Engineer: The target is an HTH arsR-type domain-containing protein, or possibly one domain of it: MVDLELDSRRAIYQQIADSPGVHFRALLDELDYAKGTIQYQLRWLADEGLVEVSNDGQYTRYYPAADFDDADQAVMNALRREYSRRVIAHLIADGPLSTTALSNRLGKSQSTVSWHLSNLAESNLVTKQRDGRRVVYEVSDADRVKYLYTVYQQSFTDRVVDRILGLWEGY

The starting binder is this nanobody: QVQLQESGGGLVQAGGSLRLSCAASGSVSNILRMGWYRQAPGKQREFVAISYSRGTVYAGSVKGRFTISRDNAKNTVYLQMNSLEPEDTAVYYCNVKLIRSDYWGQGTQVTVSA

Modelled complex:
Amino acid sequence: MVDLELDSRRAIYQQIADSPGVHFRALLDELDYAKGTIQYQLRWLADEGLVEVSNDGQYTRYYPAADFDDADQAVMNALRREYSRRVIAHLIADGPLSTTALSNRLGKSQSTVSWHLSNLAESNLVTKQRDGRRVVYEVSDADRVKYLYTVYQQSFTDRVVDRILGLWEGY
Amino acid sequence: QVQLQESGGGLVQAGGSLRLSCAASGSVSNILRMGWYRQAPGKQREFVAISYSRGTVYAGSVKGRFTISRDNAKNTVYLQMNSLEPEDTAVYYCNVKLIRSDYWGQGTQVTVSA
Repeated sequence: MVDLELDSRRAIYQQIADSPGVHFRALLDELDYAKGTIQYQLRWLADEGLVEVSNDGQYTRYYPAADFDDADQAVMNALRREYSRRVIAHLIADGPLSTTALSNRLGKSQSTVSWHLSNLAESNLVTKQRDGRRVVYEVSDADRVKYLYTVYQQSFTDRVVDRILGLWEGY
Repeated sequence: QVQLQESGGGLVQAGGSLRLSCAASGSVSNILRMGWYRQAPGKQREFVAISYSRGTVYAGSVKGRFTISRDNAKNTVYLQMNSLEPEDTAVYYCNVKLIRSDYWGQGTQVTVSA
């Protein structure tokens, strides 16, 4: 049974399953189907409960519904944003760390780092703690973050994937 | 329903090699990925290698020593394990993922003696 709509539906689902958290523009760029076809099939897949839609403020992202709960989606959403990913990487490698320590490691202002930390905390990916008179952060479930990044490493187009994995010994 | 038949485990000396296989049969038309996991006594199950449609992924501890391969005509996944170390001793499980279903093999024991 070969059907153009069926073939497009399978291809779209396969891309999402291989790259959980892929956003709509990336699907358009990766798949050779018309925009309307991709939109229609995404709606169908979501209506059937096969795909979940996650909005992370900037992107609409797509997940296989059965494999990713809200916590896993939050992890993957953050890992797909470059500076959120870098904050997480340093916290797993060297944490707990303060906003100042992260600012120094990333070469970014404290306000930029604080913005990323606030978003990560709101998604329960980092926890805030007092260490004497300062506030430090650590990743809530470092093992789960490392697992998801390692398993789906092929879906990240970032040239630093191997370097990040090396920082996280035993991934 | 999907049935998984694993084979190839056993006892081997350190530095030796084994090849595991897992054949999937039944309703297998929409396999998304196939892979291998392992569980050592007293430890949590960990992934070893996964074959996606576009590539493969390995755990850091086995990269360079283990090779996953897949025969799509037979719906069979293989794990070639070279340069085995005592730390590789575990029960190895085949995993097959379809769209909304996840199937696990019964497990095959791999024991690497010093």

How does it sit?

Analyst: Numbering each chain sequentially, binder Phe47, Ile50, Tyr52 and Val57 gather around target Val151, on a helix. Binder Leu32 and Ile99 rest against target Tyr13, and binder Lys97 forms a salt bridge with target Asp67. All structures and outcomes here are computed predictions, so real binding may differ.

Engineer: The first round changes Leu32 to Val in CDR1, Gly55 to Trp in CDR2 and Arg100 to Lys in CDR3. What happens?

Analyst: The trio is expected to enhance affinity, and becomes the parent for further mutations. Val32 keeps target Tyr13 and adds a backbone hydrogen bond to target Gln14. Trp55 covers target Asp18, Gln154 and Ser155, where glycine had no steady partner. Lys100 stays on target Leu50, trading a hydrogen bond to target Gly49 for packing against target Val2. No mutation can take sole credit.

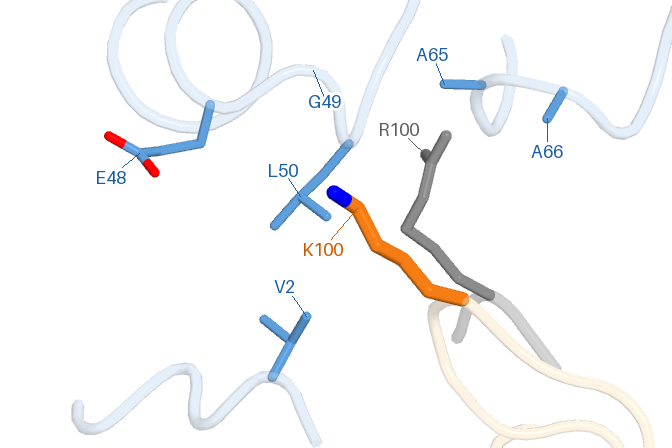
Arg100 to Lys, with the old side chain gray, the new one orange and target residues, including Val2, Gly49 and Leu50, blue. The close-ups each come from a single predicted structure, whose polar contacts are dashed; the text goes by what most predictions agree on, which may be fewer bonds.

Engineer: What about Ile50 to Val in CDR2?

Analyst: It is predicted to bind far more weakly. Ile50 lies against target Val151, and the variant has no reliable pose. The missing methyl group may be needed to fill that hydrophobic contact.

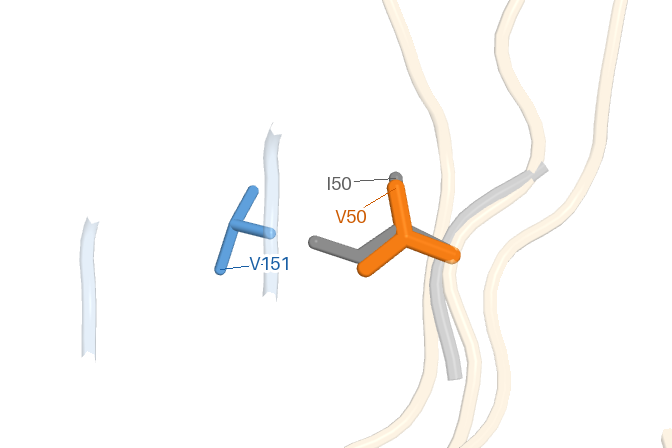
Ile50 to Val beside target Val151.

Engineer: And Ser53 to Gly, in the same loop?

Analyst: That is predicted to be highly beneficial, and it carries forward. Serine touched target Gln14 and hydrogen-bonded to target Asp18, which glycine only grazes. Binder Val32, Arg54 and Trp55 also lose contacts, but binder Arg33 and Tyr37 gain hydrogen bonds to target Tyr147, as does binder Tyr52 to target Gln154. Glycine may let the binder settle better against that helix.

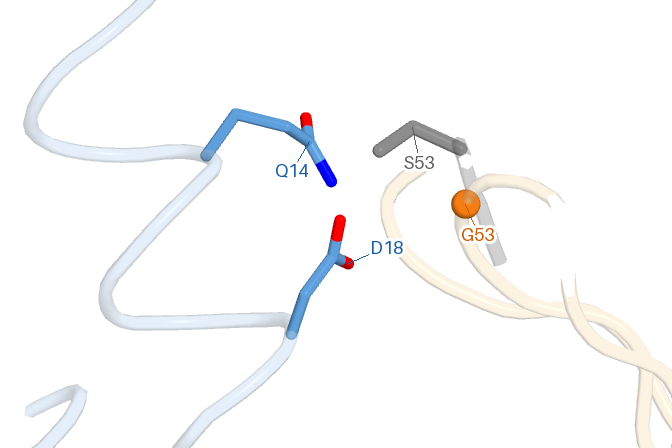
Ser53 to Gly near target Gln14 and Asp18.

Engineer: How does Asn30 to Val in CDR1 fare?

Analyst: It is expected to reduce affinity sharply. Asparagine hydrogen-bonds to the backbone of target Val2, whereas valine leans on target Tyr13. The pose shifts, and binder Arg33 leaves target Tyr147 and replaces binder Lys97 at target Asp67. That rearrangement may explain the cost.

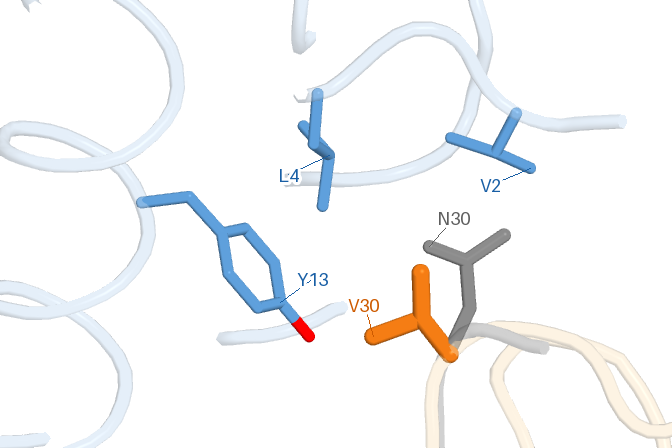
Asn30 to Val near target Val2, Leu4 and Tyr13, with the old binder laid onto the new pose.

Engineer: Ser29 to Asp and Arg33 to Glu in CDR1, with Tyr52 to Arg in CDR2?

Analyst: The set is predicted to be deleterious. Neither acid finds a steady partner, so Arg33's hydrogen bonds to target Tyr147 and Tyr152 vanish. Arg52 keeps several of tyrosine's contacts, but not its packing on target Val151 or its bond to target Gln154. Binder Lys97 also loses its salt bridge. Any of these could contribute.

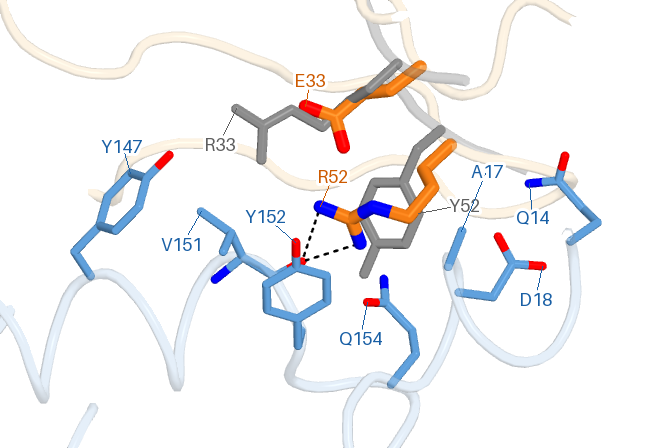
Tyr52 to Arg and Arg33 to Glu near target Asp18, Tyr147, Val151 and Tyr152.

Engineer: Ser27 to Leu, Ser29 to Arg and Asn30 to Ser, all in CDR1?

Analyst: This variant is predicted to bind much more weakly, and cannot be placed confidently. The parent's serines only brush target Met1, while Asn30 bonds to target Val2. The mutations' effects cannot be separated.

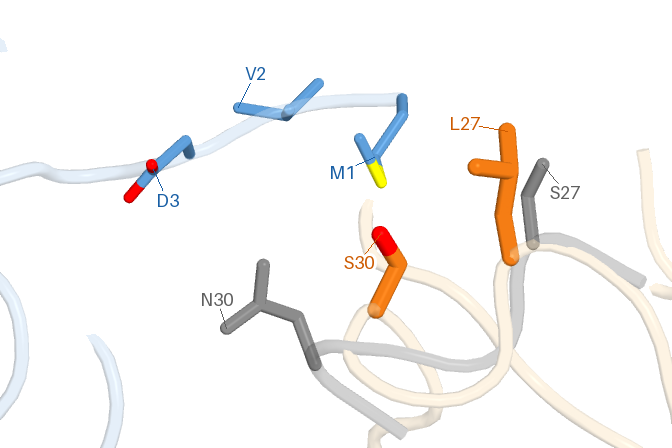
Asn30 to Ser and Ser27 to Leu, overlaid on the parent's pose near target Met1, Val2 and Asp3.

Engineer: What does Arg33 to Lys do alone?

Analyst: It is predicted to be very damaging. Lysine keeps the hydrogen bond to target Tyr152 but loses that to target Tyr147. Charge is unchanged, so arginine's reach and branched hydrogen-bonding tip probably matter.

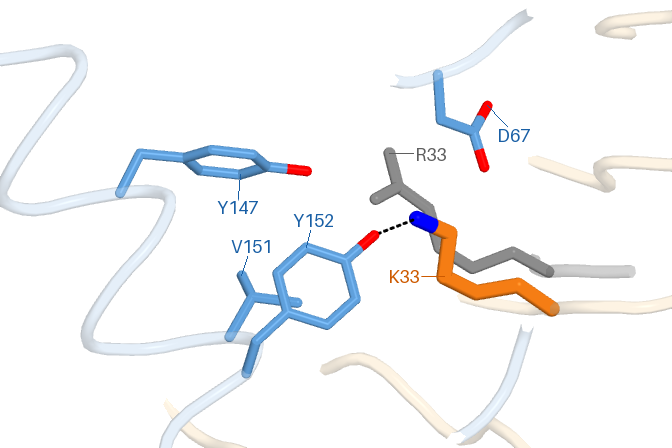
Arg33 to Lys near target Asp67, Tyr147 and Tyr152.

Engineer: Take Ser29 to Asp and Arg33 to Ile, with Tyr58 to Phe in CDR2.

Analyst: Together they are expected to reduce affinity greatly, and no dependable pose emerges. Ser29 and Tyr58 only skim target Met1 and Thr150, respectively. Isoleucine cannot make Arg33's side-chain hydrogen bonds, a plausible cause that this round does not isolate.

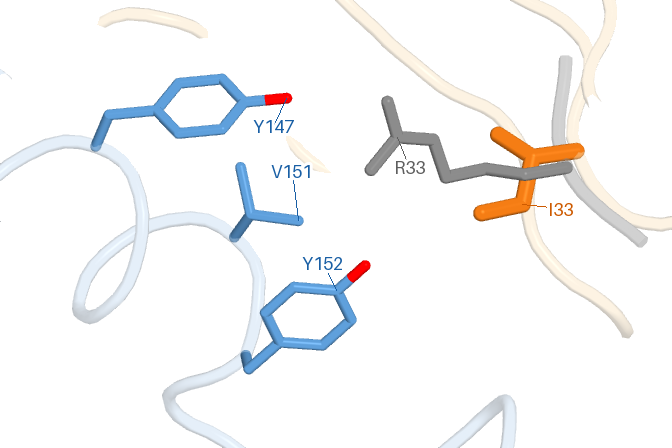
Arg33 to Ile, overlaid on the parent's pose near target Tyr147, Val151 and Tyr152.

Engineer: And Ser29 to Arg, Val32 to Lys and Tyr58 to Trp?

Analyst: Much weaker binding is predicted, again without a clear pose. All replace light contacts, Val32's being with target Tyr13, Gln14 and Ala17. Larger side chains might crowd the interface, but the contacts leave the cause open.

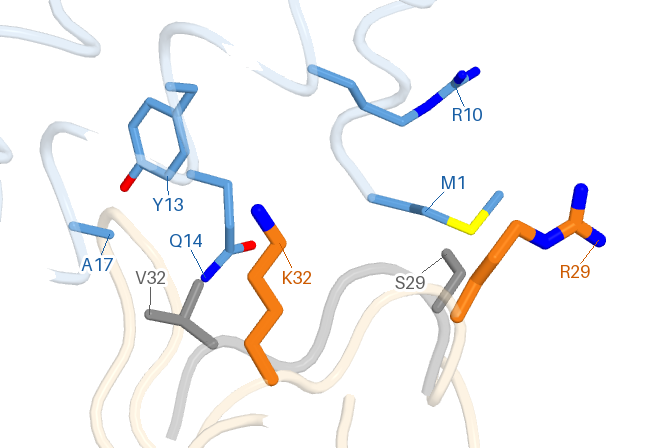
Val32 to Lys and Ser29 to Arg, overlaid on the parent's pose near target Met1, Tyr13 and Gln14.

Engineer: What comes of Tyr52 to Gly?

Analyst: It is predicted to bind more tightly, and becomes the parent. Tyrosine contacted target Asp18, Val151, Tyr152 and Gln154, while glycine scarcely reaches that aspartate. However, binder Gly53 and Trp55 now hydrogen-bond to target Asp18, and binder Val32 regains its bond to target Gln14. Removing the ring may let its neighbours fit better.

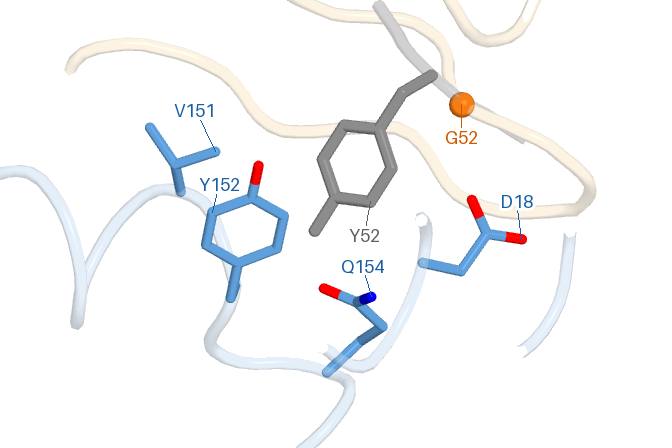
Tyr52 to Gly near target Asp18, Val151, Tyr152 and Gln154.

Engineer: Val57 to Ile, further along CDR2?

Analyst: That is predicted to be strongly deleterious. Valine sits against target Val151 and Gln153, and isoleucine keeps only the latter, suggesting little room for an extra methyl group.

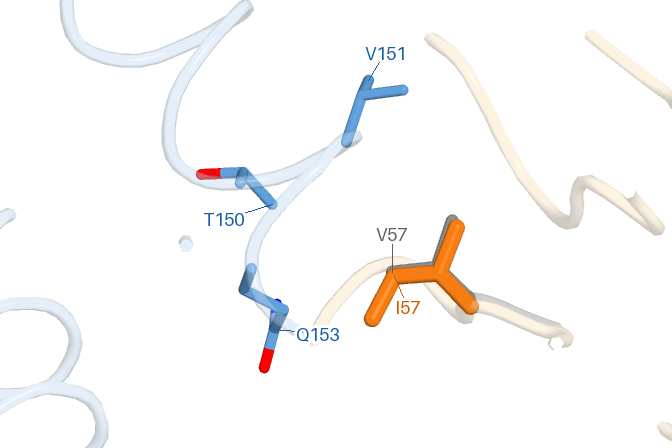
Val57 to Ile near target Thr150, Val151 and Gln153.

Engineer: How about Val32 to Ile, Trp55 to Arg and Lys97 to Phe, one in each CDR?

Analyst: Affinity is expected to fall steeply, and the pose is uncertain. In the parent, these positions engage target Gln14, Asp18 and Asp67, respectively. Phenylalanine cannot form lysine's salt bridge, though the other mutations may share the blame.

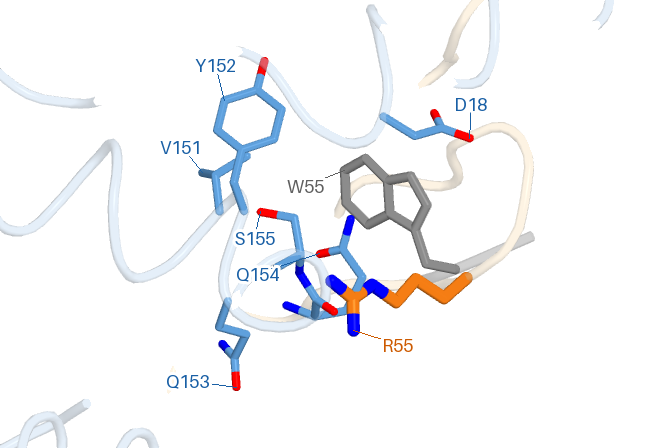
Trp55 to Arg, overlaid on the parent's pose near target Asp18 and Gln154.

Engineer: Ser27 to Gln and Ile31 to Phe in CDR1, with Gly53 to Ile?

Analyst: The combination is predicted to be very damaging. Gln27 loses target Met1, and Phe31 loses a faint contact with target Gln14. Ile53 keeps the backbone bond to target Asp18 and lies against that glutamine, while binder Asn30 and Val32 lose their hydrogen bonds. Added bulk may disturb CDR1.

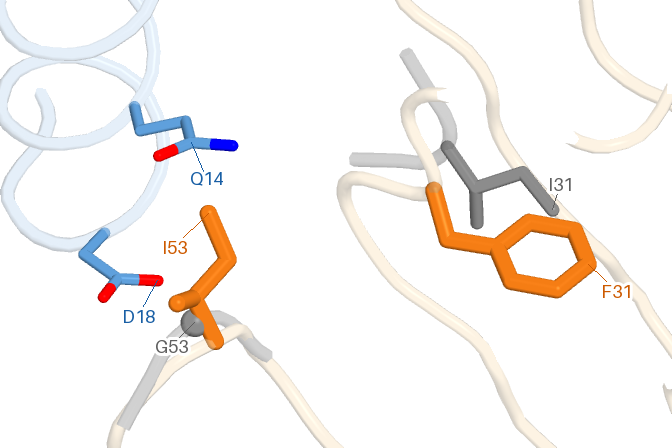
Gly53 to Ile and Ile31 to Phe near target Gln14 and Asp18.

Engineer: Gly52 to Tyr, Trp55 to Gly and Lys97 to Val?

Analyst: This variant is predicted to bind far more weakly, with no trustworthy pose. It restores the ring at 52, removes the one covering target Asp18 and Gln154, and deletes the charge paired with target Asp67. Each could plausibly hurt.

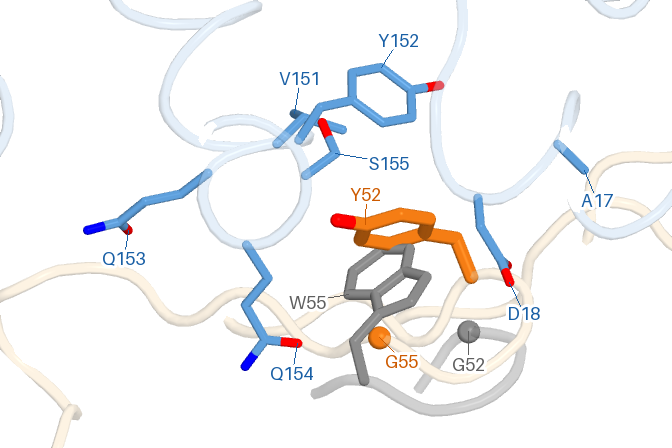
Gly52 to Tyr and Trp55 to Gly near target Asp18, Tyr152 and Gln154.

Engineer: What about Trp55 to Arg by itself?

Analyst: It is expected to reduce affinity substantially. Arginine still touches target Gln154, but loses both packing and hydrogen bonding with target Asp18, and binder Val57 slips off target Val151. The flat indole, with its hydrogen-bond donor, apparently suits this aspartate better than a flexible positive side chain.

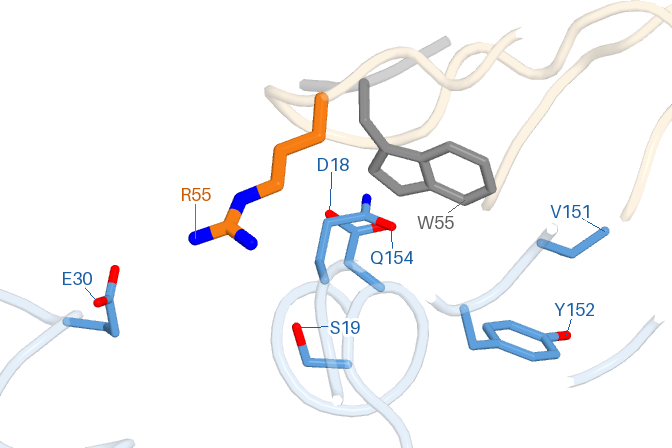
Trp55 to Arg near target Asp18, Glu30 and Gln154.

Engineer: And Ile31 to Ser?

Analyst: It is predicted to be severely deleterious, leaving no reliable pose. Ile31 hardly touches target Gln14, so the contacts do not explain this. It may support the shape of CDR1.

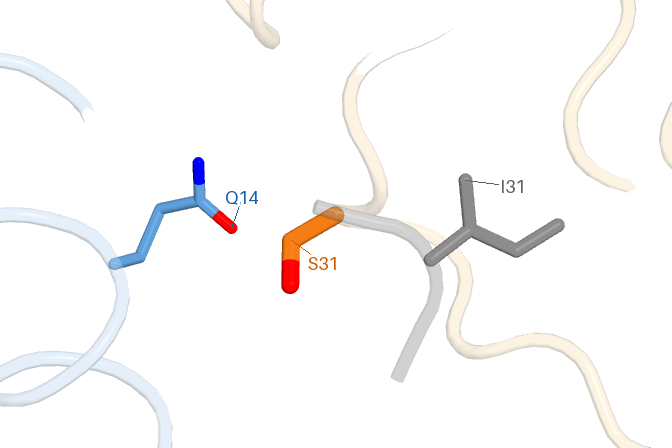
Ile31 to Ser, overlaid on the parent's pose beside target Gln14.

Engineer: How does Asn30 to Phe compare?

Analyst: It is predicted to be roughly neutral, so the parent stays. The hydrogen bond to target Val2 gives way to packing against target Leu4, Arg10, Tyr13 and Gln14. The broad ring may repay the lost bond in a way the smaller valine could not.

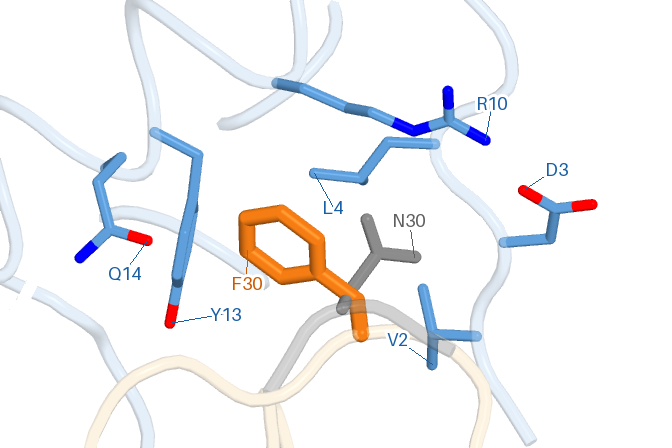
Asn30 to Phe near target Val2, Leu4, Arg10, Tyr13 and Gln14.

Engineer: And Arg33 to His?

Analyst: Weaker binding is predicted. In this parent, arginine hydrogen-bonds to target Tyr152. The shorter histidine bonds to target Asp18 instead, which seems an inadequate exchange.

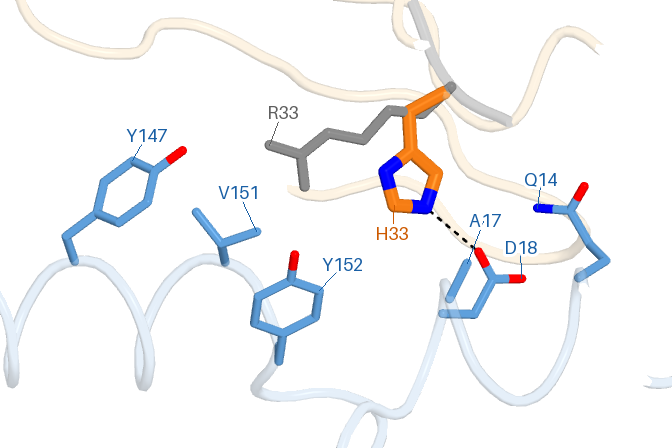
Arg33 to His near target Asp18, Tyr147 and Tyr152.

Engineer: Which design comes out best overall?

Analyst: The one carrying Leu32 to Val, Tyr52 to Gly, Ser53 to Gly, Gly55 to Trp and Arg100 to Lys. Its interface is modelled confidently, and it is predicted to bind far more tightly than the start: QVQLQESGGGLVQAGGSLRLSCAASGSVSNIVRMGWYRQAPGKQREFVAISGGRWTVYAGSVKGRFTISRDNAKNTVYLQMNSLEPEDTAVYYCNVKLIKSDYWGQGTQVTVSA

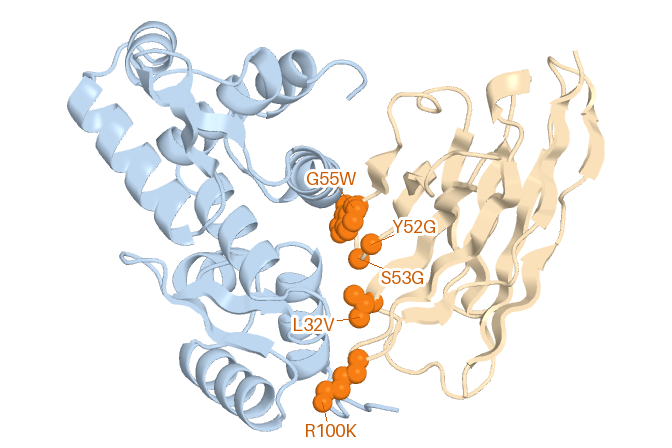
The final complex, with the target pale blue, the binder pale orange and side chains that differ from the start as orange spheres.

Engineer: So what does this target want from a binder?

Analyst: The predictions favor closely fitted hydrophobic side chains around target Val151: binder Phe47, Ile50 and Val57. Beside target Asp18, they favor glycines at binder positions 52 and 53 and tryptophan at 55. Arginine is preferred at binder position 33, facing target Tyr152, while position 30 accepts hydrogen-bonding asparagine or broadly packing phenylalanine. The modelled interface also pairs binder Tyr37 with target Tyr147, Lys97 with target Asp67, Ile99 with target Tyr13 and Lys100 with target Leu50, though no round isolates these.

They argue against shortening binder Ile50, enlarging Val57, returning bulk to 52 or 53, making Ile31 small and polar, or swapping Trp55 for arginine merely because an acid lies nearby.